# Side-chain swaps in a nanobody against a bacterial ABM domain-containing protein

The target is a bacterial ABM domain-containing protein.

Target sequence: MAVFAIFTYEVKPGRLNDFMAKLGEAASPKFNSEIMPQSVRLFRNTVPGPDTDSLILVIEYADMAAYGARTAFENQNSEWKQLFSSQPDSPEILRSVQLLTEFTP

Starting nanobody, numbered sequentially rather than by an antibody scheme: EVQLVESGGGLVQPGRSLTLSCAASGFTIDNAWLGWYRQAPGKQRELVAAIFFEGTKYADSVKGRFTISRDNAKNSIYLQMNSLRPEDTALYYCAAQHFRTFKLYWGQGTQVTVSS

The two are predicted to dock like this:
């Protein structure tokens, strides 16, 4: 059963290109692992609301085992962890993380 | 079939400029991580420049001299190399990683030689 990791980011005013550069680094081949996500999608809120300026990253994994294998690689990679460590000058703030499966009653 | 074909390499004198081109076929570059690598004899392949969406990254040794760009309409990636130095001599490879599927593709390479 597919698993979806949902990252909701606030991007600081005027910092979108800096955040996109960070995502570009994360998407580079140097961070490839044996097990990769099936897809990554990026969304913006197109209607004003409580998540104004939010950028939503949706990552699909084939199953929970694939999610676990990829996240273990990430947790063991110091350069990856440093890339996403929160700093005062970071262009983004991570607001929430959800891990979802499709509800099929 | 996905192909990346580099062109624009050659022999040039120090201080001159070259533009490398990479034509992609078999996929669209719109949502891809796009990079230029180089490999000098006896050295490991190194990333020179990358572009993803509007974000760019450069190796420290080429910052201010090299510019990566893309033309989505031509499905092509470019590397503008200014103020070339002998240490820029290498085989230059275009690479693309599909953002959604993480499939990584390589070109065959184009030689750049900078000497007097």
């Amino acid at each position: 059963m597919a698993v979806f990791a949902i990252f909701t980011y606030e991007v600081k005013p005027g910092r979108l290109n800096d955040f996109m550069a960070k995502l570009g680094e994360a998407a580079s081949p140097k961070f490839n692992s044996e097990i990769m996500p099936q897809s990554v999608r990026l969304f913006r809120n197109t209607v004003p609301g409580p998540d104004t300026d939010s950028l939503i990253l949706v990552i699909e994994y084939a199953d929970m085992a694939a999610y676990g294998a990829r996240t273990a690689f990430e947790n063991q990679n110091s350069e990856w962890k440093q890339l996403f460590s929160s700093q005062p000058d970071s262009p983004e703030i991570l607001r929430s993380v959800q891990l979802l499966t499709e509800f099929t009653p | 079939e996905v192909q990346l074909v580099e062109s624009g390499g050659g022999l040039v004198q120090p201080g001159r400029s070259l533009t490398l081109s990479c034509a992609a076929s078999g996929f669209t570059i719109d949502n891809a991580w796009l990079g230029w690598y180089r490999q000098a004899p006896g050295k490991q392949r190194e990333l020179v420049a990358a572009i993803f969406f509007e974000g760019t990254k450069y190796a420290d040794s080429v910052k201010g001299r090299f510019t990566i760009s893309r033309d989505n309409a031509k499905n092509s990636i470019y590397l503008q190399m200014n103020s070339l130095r002998p240490e820029d001599t290498a085989l230059y490879y275009c690479a693309a990683q599909h953002f959604r599927t993480f499939k990584l593709y390589w070109g065959q390479g184009t030689q750049v030689t900078v000497s007097s």

None of these binders has been made or assayed, so every structure and binding effect is a prediction.

## Serine in place of Phe53

The first candidate puts serine in place of Phe53, a residue in the binder's CDR2 that rests against Met20 in a target helix. Predicted binding is essentially unchanged, and the starting design remains the running best. Serine only grazes Met20, which suggests that the ring contributes little in this setting.

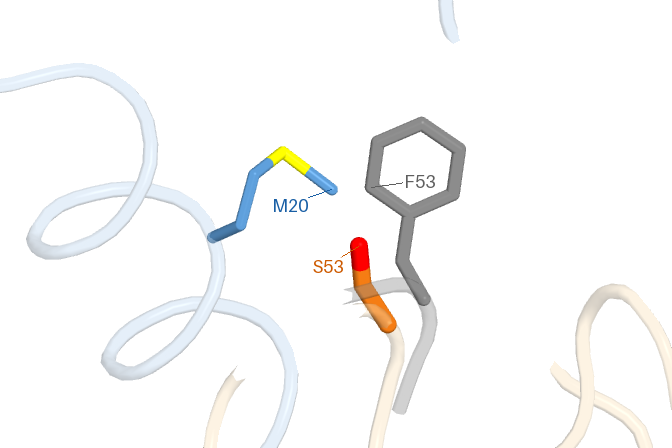
Serine (orange) in place of Phe53 (gray), with target Met20 (blue). These views use one predicted model apiece and draw its polar contacts as dashes; only those that persist from model to model count as bonds in the text.

## Leucine in place of Phe99

In the binder's CDR3, leucine is tried in place of Phe99, whose ring lies against target Ala27 and Val40. The calculation strongly favors the swap, and this candidate becomes the running best. Leucine gives up Ala27 but stays against Val40, and its backbone now hydrogen-bonds to the backbone of that strand residue. A smaller hydrophobic side chain may let the main chains settle together.

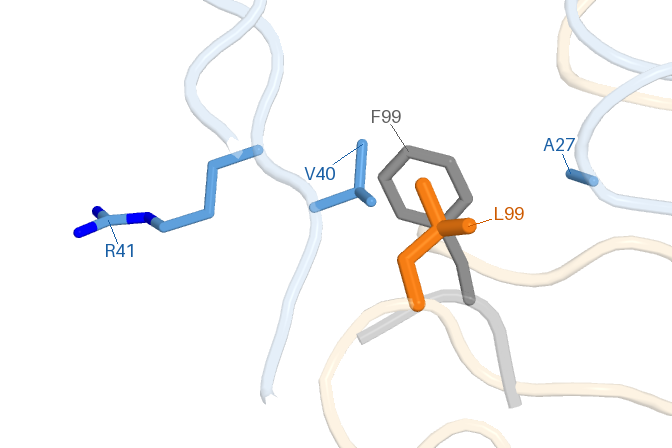
Leucine in place of Phe99, with target Ala27, Val40 and Arg41.

## Tryptophan in place of Phe53

With Leu99 carried forward, binder Phe53 touches target Leu42 as well as Met20. Tryptophan in its place comes out far behind in the prediction. The indole keeps those partners and reaches target Leu23, but binder Trp33 loses its packing against target Gly24, as does binder Arg100 against target Arg41. The larger ring probably fits only by displacing other parts of the interface.

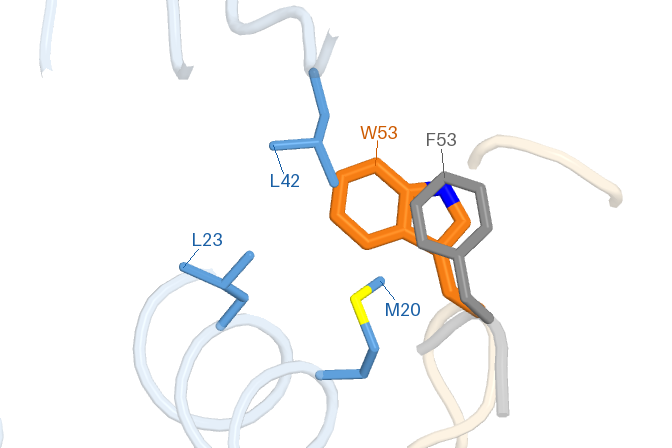
Tryptophan in place of Phe53, with target Met20, Leu23 and Leu42.

## Methionine in place of Leu99

This candidate has methionine in place of the binder's Leu99, which meets target Val40 through both packing and a backbone hydrogen bond. The swap is predicted to impair binding, so leucine stays. Methionine preserves the hydrogen bond but leans on target Ala27 instead of Val40. The bond alone is apparently not the whole benefit, and leucine's compact, branched shape may suit the valine better.

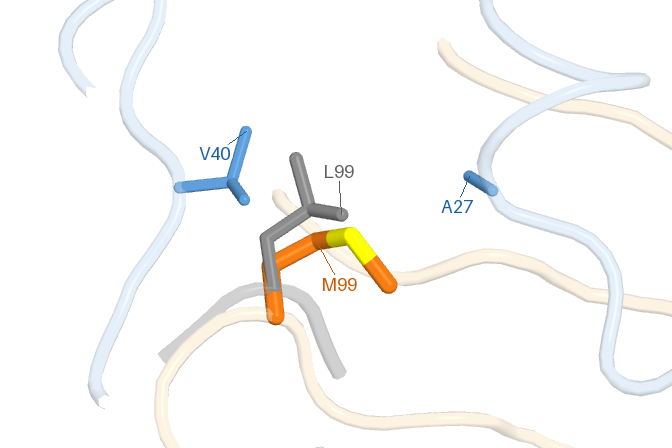
Methionine in place of Leu99, with target Ala27 and Val40.

## Glycine in place of Phe102

The binder's Phe102, in CDR3, covers target Met36, Pro37, Ser39 and Val40, where a loop runs into a strand. Glycine in its place is heavily disfavored by the calculation. The ring's contacts disappear, the glycine backbone hydrogen-bonds to target Asn32, and binder Arg100 shifts from target Arg41 to Gln38. The new bond seems poor compensation for uncovering a largely nonpolar patch, and glycine may also loosen CDR3.

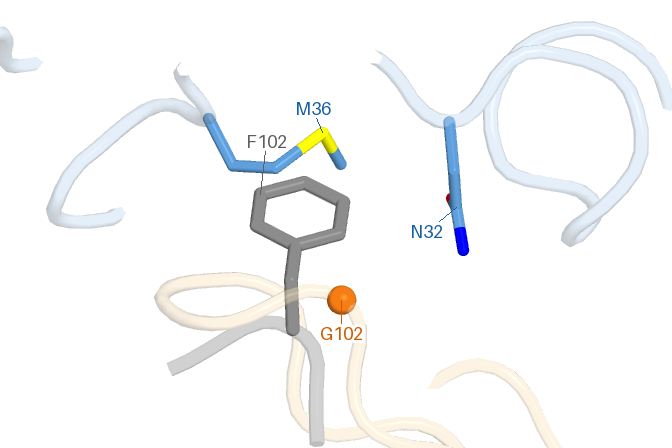
Glycine in place of Phe102, with target Asn32 and Met36 and the old binder superimposed on the new pose.

## Tyrosine in place of Ala32

In the binder's CDR1, tyrosine goes in place of Ala32, which has no consistent contact with the target. This candidate comes out behind in the prediction. Tyrosine finds no steady partner either, while binder Leu99 loses its packing against target Val40. The effect may be indirect, since contacts at the swapped position do not explain it.

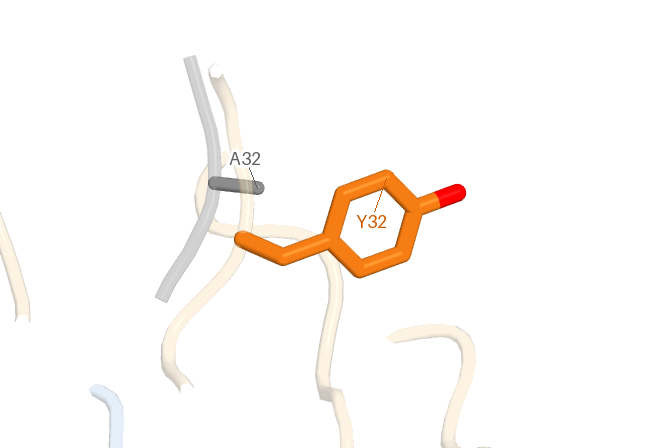
Tyrosine in place of Ala32, with no target residue near enough to draw.

## Lysine in place of Arg100

Binder Arg100, in CDR3, lies against target Arg41, bringing like charges together. With lysine in its place, the prediction is about level, and arginine is kept. Lysine no longer packs against Arg41 but still holds a positive charge nearby, so the lost contact appears to be worth little.

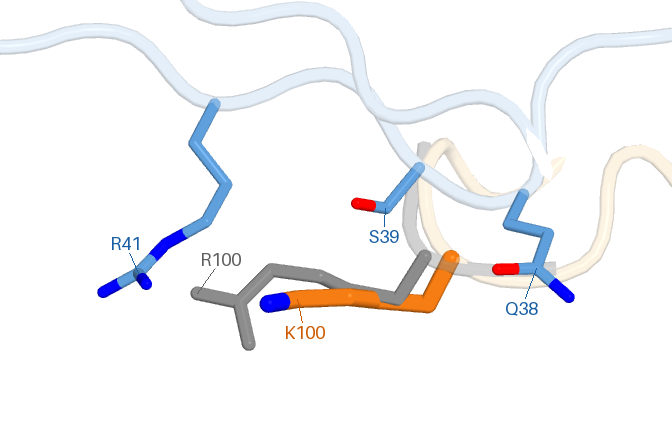
Lysine in place of Arg100, with target Gln38, Ser39 and Arg41.

## Threonine in place of Arg100

Threonine in place of the binder's Arg100 removes the charge next to target Arg41 altogether. The calculation shows no clear preference, and the running best stands. Threonine only brushes target Gln38 and Ser39. Either the repulsion is mild, or relieving it roughly offsets the loss of a long side chain.

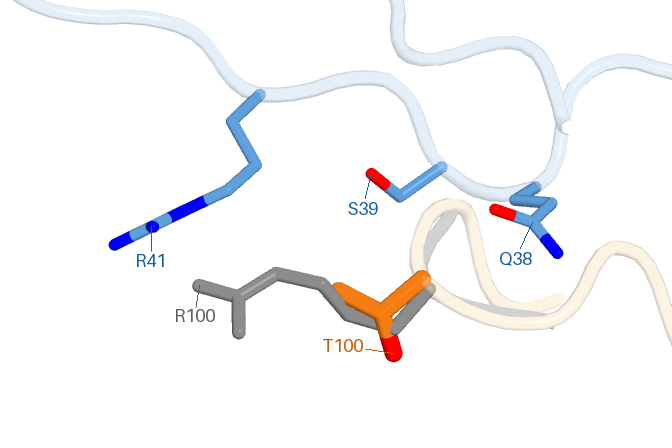
Threonine in place of Arg100, with target Gln38, Ser39 and Arg41.

## Tyrosine in place of Gln97

The binder's Gln97, in CDR3, hydrogen-bonds to target Asn32 and to the backbone of target Ala27. Tyrosine in its place is predicted to impair binding severely. The ring presses against target Ala27, Ser28, Pro29 and Asn32, and it bonds to Asn32 but not to Ala27. Packing is also lost between binder Phe102 and target Val40, and between binder Arg100 and target Arg41. A rigid ring probably crowds a site that depends on well-placed polar groups.

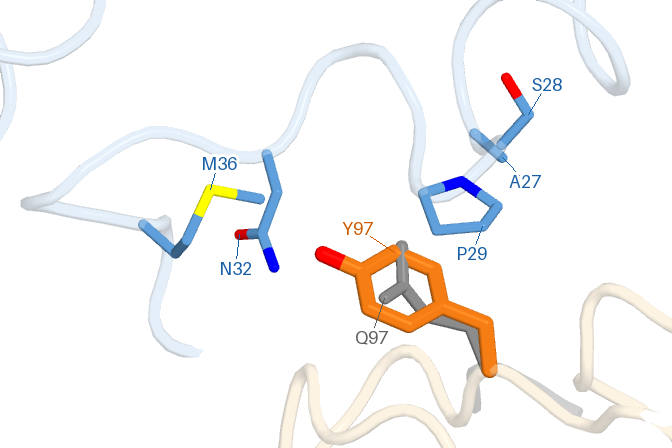
Tyrosine in place of Gln97, with target Ala27, Ser28, Pro29, Asn32 and Met36.

## Asparagine in place of Gln97

Asparagine in place of the binder's Gln97 retains the amide that bonds to target Ala27 and Asn32, on a side chain one carbon shorter. The candidate falls far behind in the prediction. Those hydrogen bonds persist and asparagine also touches target Pro29, so the contacts do not account for the loss. Possibly the shorter side chain reaches its partners only with strain.

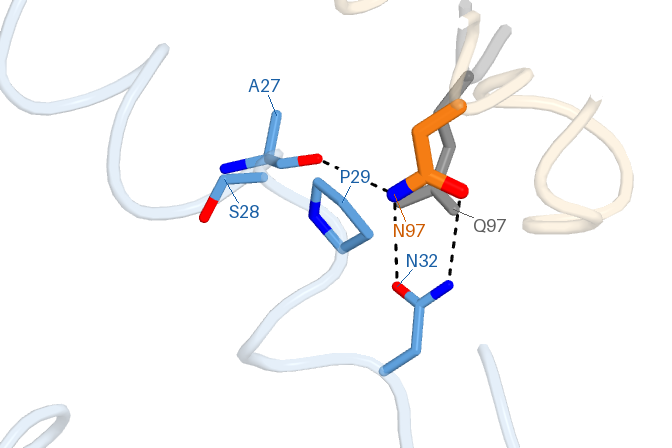
Asparagine in place of Gln97, with target Ala27, Ser28, Pro29 and Asn32.

## Leucine in place of Trp33

Trp33, in the binder's CDR1, spans target Gly24, Ala27, Ser28 and Pro29, where a helix gives way to a loop. The calculation strongly disfavors leucine in its place. Leucine keeps the other partners but misses Pro29. Although binder Phe52 gains target Met20, binder Gln97 loses its bond to target Asn32, and binder Leu99 its packing against target Val40. The broad indole may both cover this surface and help position CDR3.

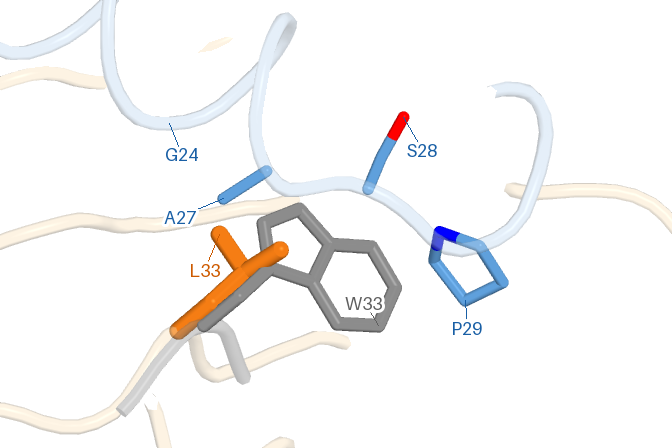
Leucine in place of Trp33, with target Gly24, Ala27, Ser28 and Pro29.

## Arginine in place of Gln97

Here arginine goes in place of Gln97, the binder residue that bridges target Asn32 and the backbone of target Ala27. The swap is predicted to improve binding and joins Leu99 in the running best. Arginine keeps the hydrogen bonds and also lies against Ala27. Elsewhere, binder Tyr37, Phe52 and Phe102 gain contact with target Pro29, Met20 and Ala27, respectively. A long, flexible hydrogen-bond donor plausibly lets the surrounding surfaces close up in a way that short asparagine and rigid tyrosine cannot.

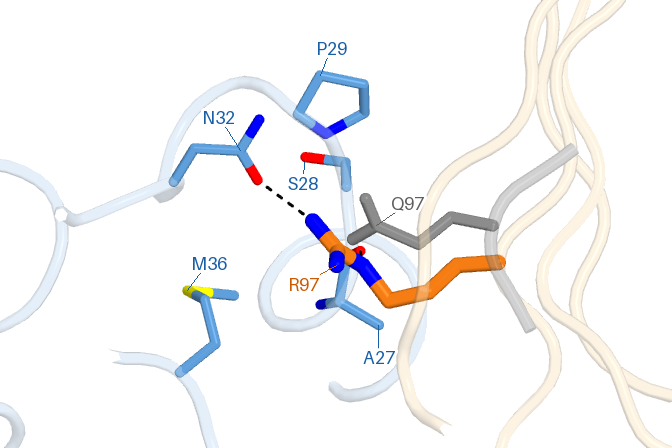
Arginine in place of Gln97, with target Ala27, Ser28, Pro29, Asn32 and Met36.

## Proline in place of Leu99

The next candidate carries proline in place of binder Leu99, which still rests on target Val40 and bonds to its backbone. It is disfavored by the calculation. Proline only skims target Val40 and Arg41, and binder Phe52 and Phe53 lose touch with target Leu42. Proline lacks a backbone NH and constrains the main chain, which likely explains the missing hydrogen bond to the strand.

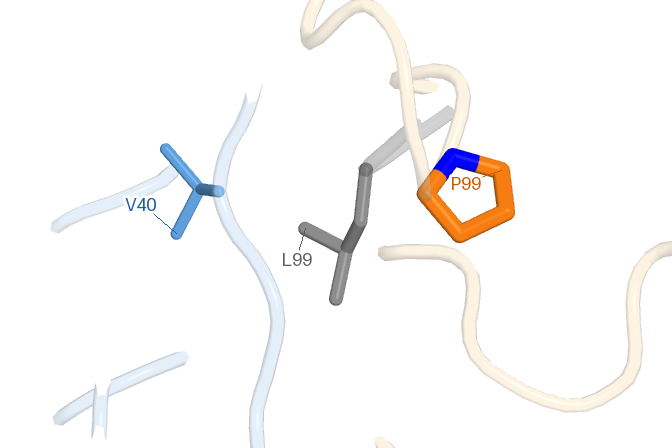
Proline in place of Leu99, with target Val40.

## Threonine in place of Lys57

Lys57, in the binder's CDR2, forms a salt bridge with target Glu25. Threonine in its place leaves predicted binding much as it is, and lysine is retained. The bridge is gone, leaving only a glancing contact with target Ala21. Surface salt bridges often yield little because water competes for the charges, which may be the case here.

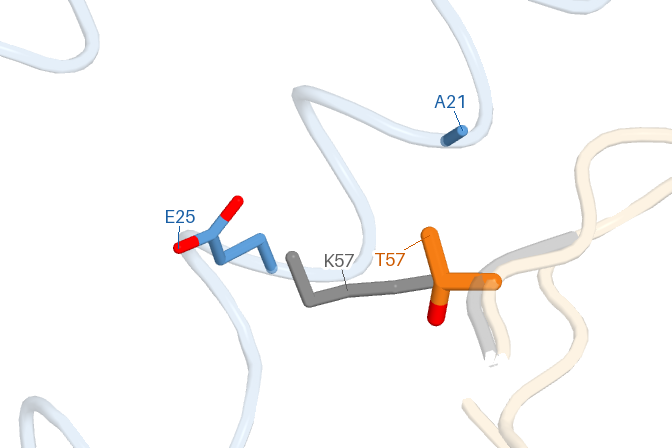
Threonine in place of Lys57, with target Ala21 and Glu25.

## Serine in place of Thr101

Serine in place of the binder's Thr101 trims a methyl group from a CDR3 residue that scarcely reaches target Pro37 and Gln38. The swap is neutral in the prediction and is not adopted. Serine makes the same faint contacts, so the methyl group seems dispensable.

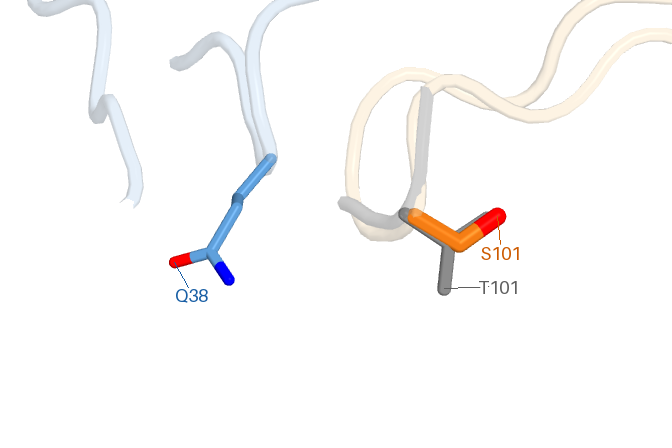
Serine in place of Thr101, with target Gln38.

## Tyrosine in place of Phe53

Tyrosine in place of the binder's Phe53 adds a hydroxyl to the ring that touches target Met20 and Leu42. The calculation rates the two about equally, so phenylalanine stays. Tyrosine keeps the same partners. Taken with serine and tryptophan, tried on earlier backgrounds, this suggests a tolerant position with an upper limit on size.

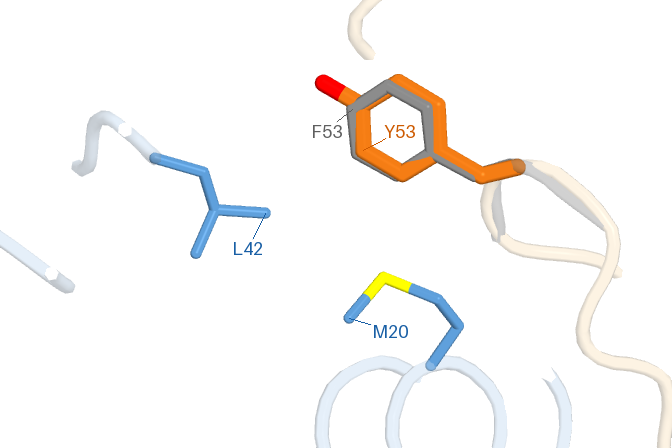
Tyrosine in place of Phe53, with target Met20 and Leu42.

## Valine in place of Gly55

Gly55, in the binder's CDR2, is in marginal contact with target helix residues Asn17, Met20 and Ala21. Valine in its place comes out about even in the prediction and is not carried forward. It sits firmly against those residues, but binder Phe52 loses target Leu42, and binder Arg97 no longer packs against target Ala27. The gains and losses may cancel.

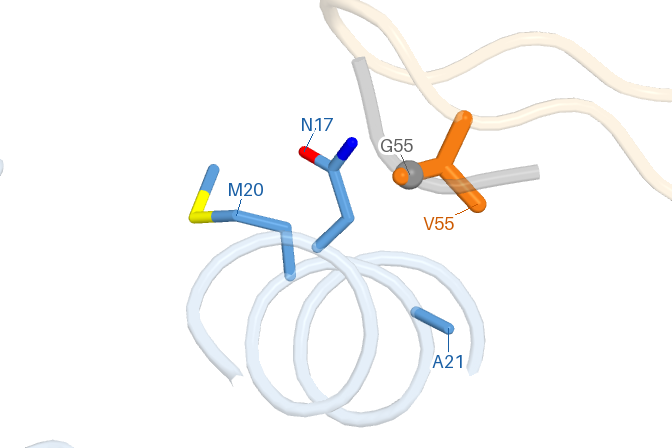
Valine in place of Gly55, with target Asn17, Met20 and Ala21.

## Leucine in place of Thr56

This candidate puts leucine in place of binder Thr56, a CDR2 residue that just grazes target Ala21. Predicted binding hardly moves, and threonine is kept. Leucine engages Ala21 no more closely, so its extra hydrophobic surface probably goes unused.

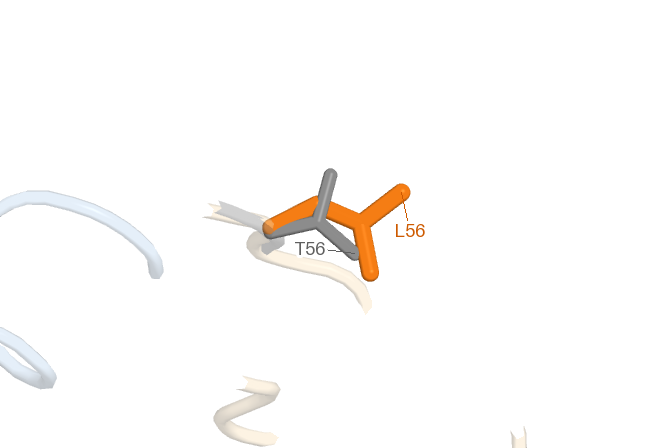
Leucine in place of Thr56, with no target residue near enough to draw.

## The overall best and what the predictions favor

The best design has leucine in place of Phe99 and arginine in place of Gln97. It comes out far ahead of the starting nanobody in the prediction, and its interface is modelled with confidence.

Final sequence: EVQLVESGGGLVQPGRSLTLSCAASGFTIDNAWLGWYRQAPGKQRELVAAIFFEGTKYADSVKGRFTISRDNAKNSIYLQMNSLRPEDTALYYCAARHLRTFKLYWGQGTQVTVSS

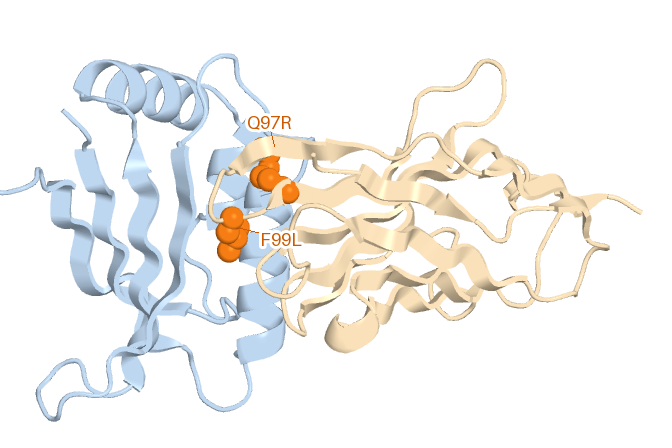
The whole final complex, with the target in pale blue, the binder in pale orange and the swapped side chains, Arg97 and Leu99, as orange spheres.

The predictions favor a binder that covers the target's helix around Gly24 and Ala27, the loop through Pro29 and Asn32, and the strand at Val40. In the binder's CDR3, position 97 does best with a long, flexible hydrogen-bond donor that reaches target Ala27 and Asn32, and arginine leads among those tried. Position 99 prefers leucine, which combines hydrophobic contact with a backbone bond to target Val40. Large aromatic side chains are favored at binder positions 33 and 102: tryptophan over the end of the target helix, and phenylalanine over target Met36, Pro37 and Val40. Each of these is compared with only one replacement.

The binder's Phe52 covers the nonpolar patch around target Met20, Leu23 and Leu42, while binder Tyr37, Leu104 and Trp106 gather around target Pro29, but no swap tests their importance. The calculation is largely indifferent to the swaps tried at binder positions 55, 56, 57, 100 and 101, and to serine or tyrosine at 53.

On the binder, the predictions argue against stripping the ring from 33 or 102, against tryptophan at 53 or tyrosine at 32, against a short or aromatic residue at 97, and against phenylalanine, methionine or proline at 99. Added contact is not reliably favored on this target, particularly when it comes at the expense of contacts elsewhere.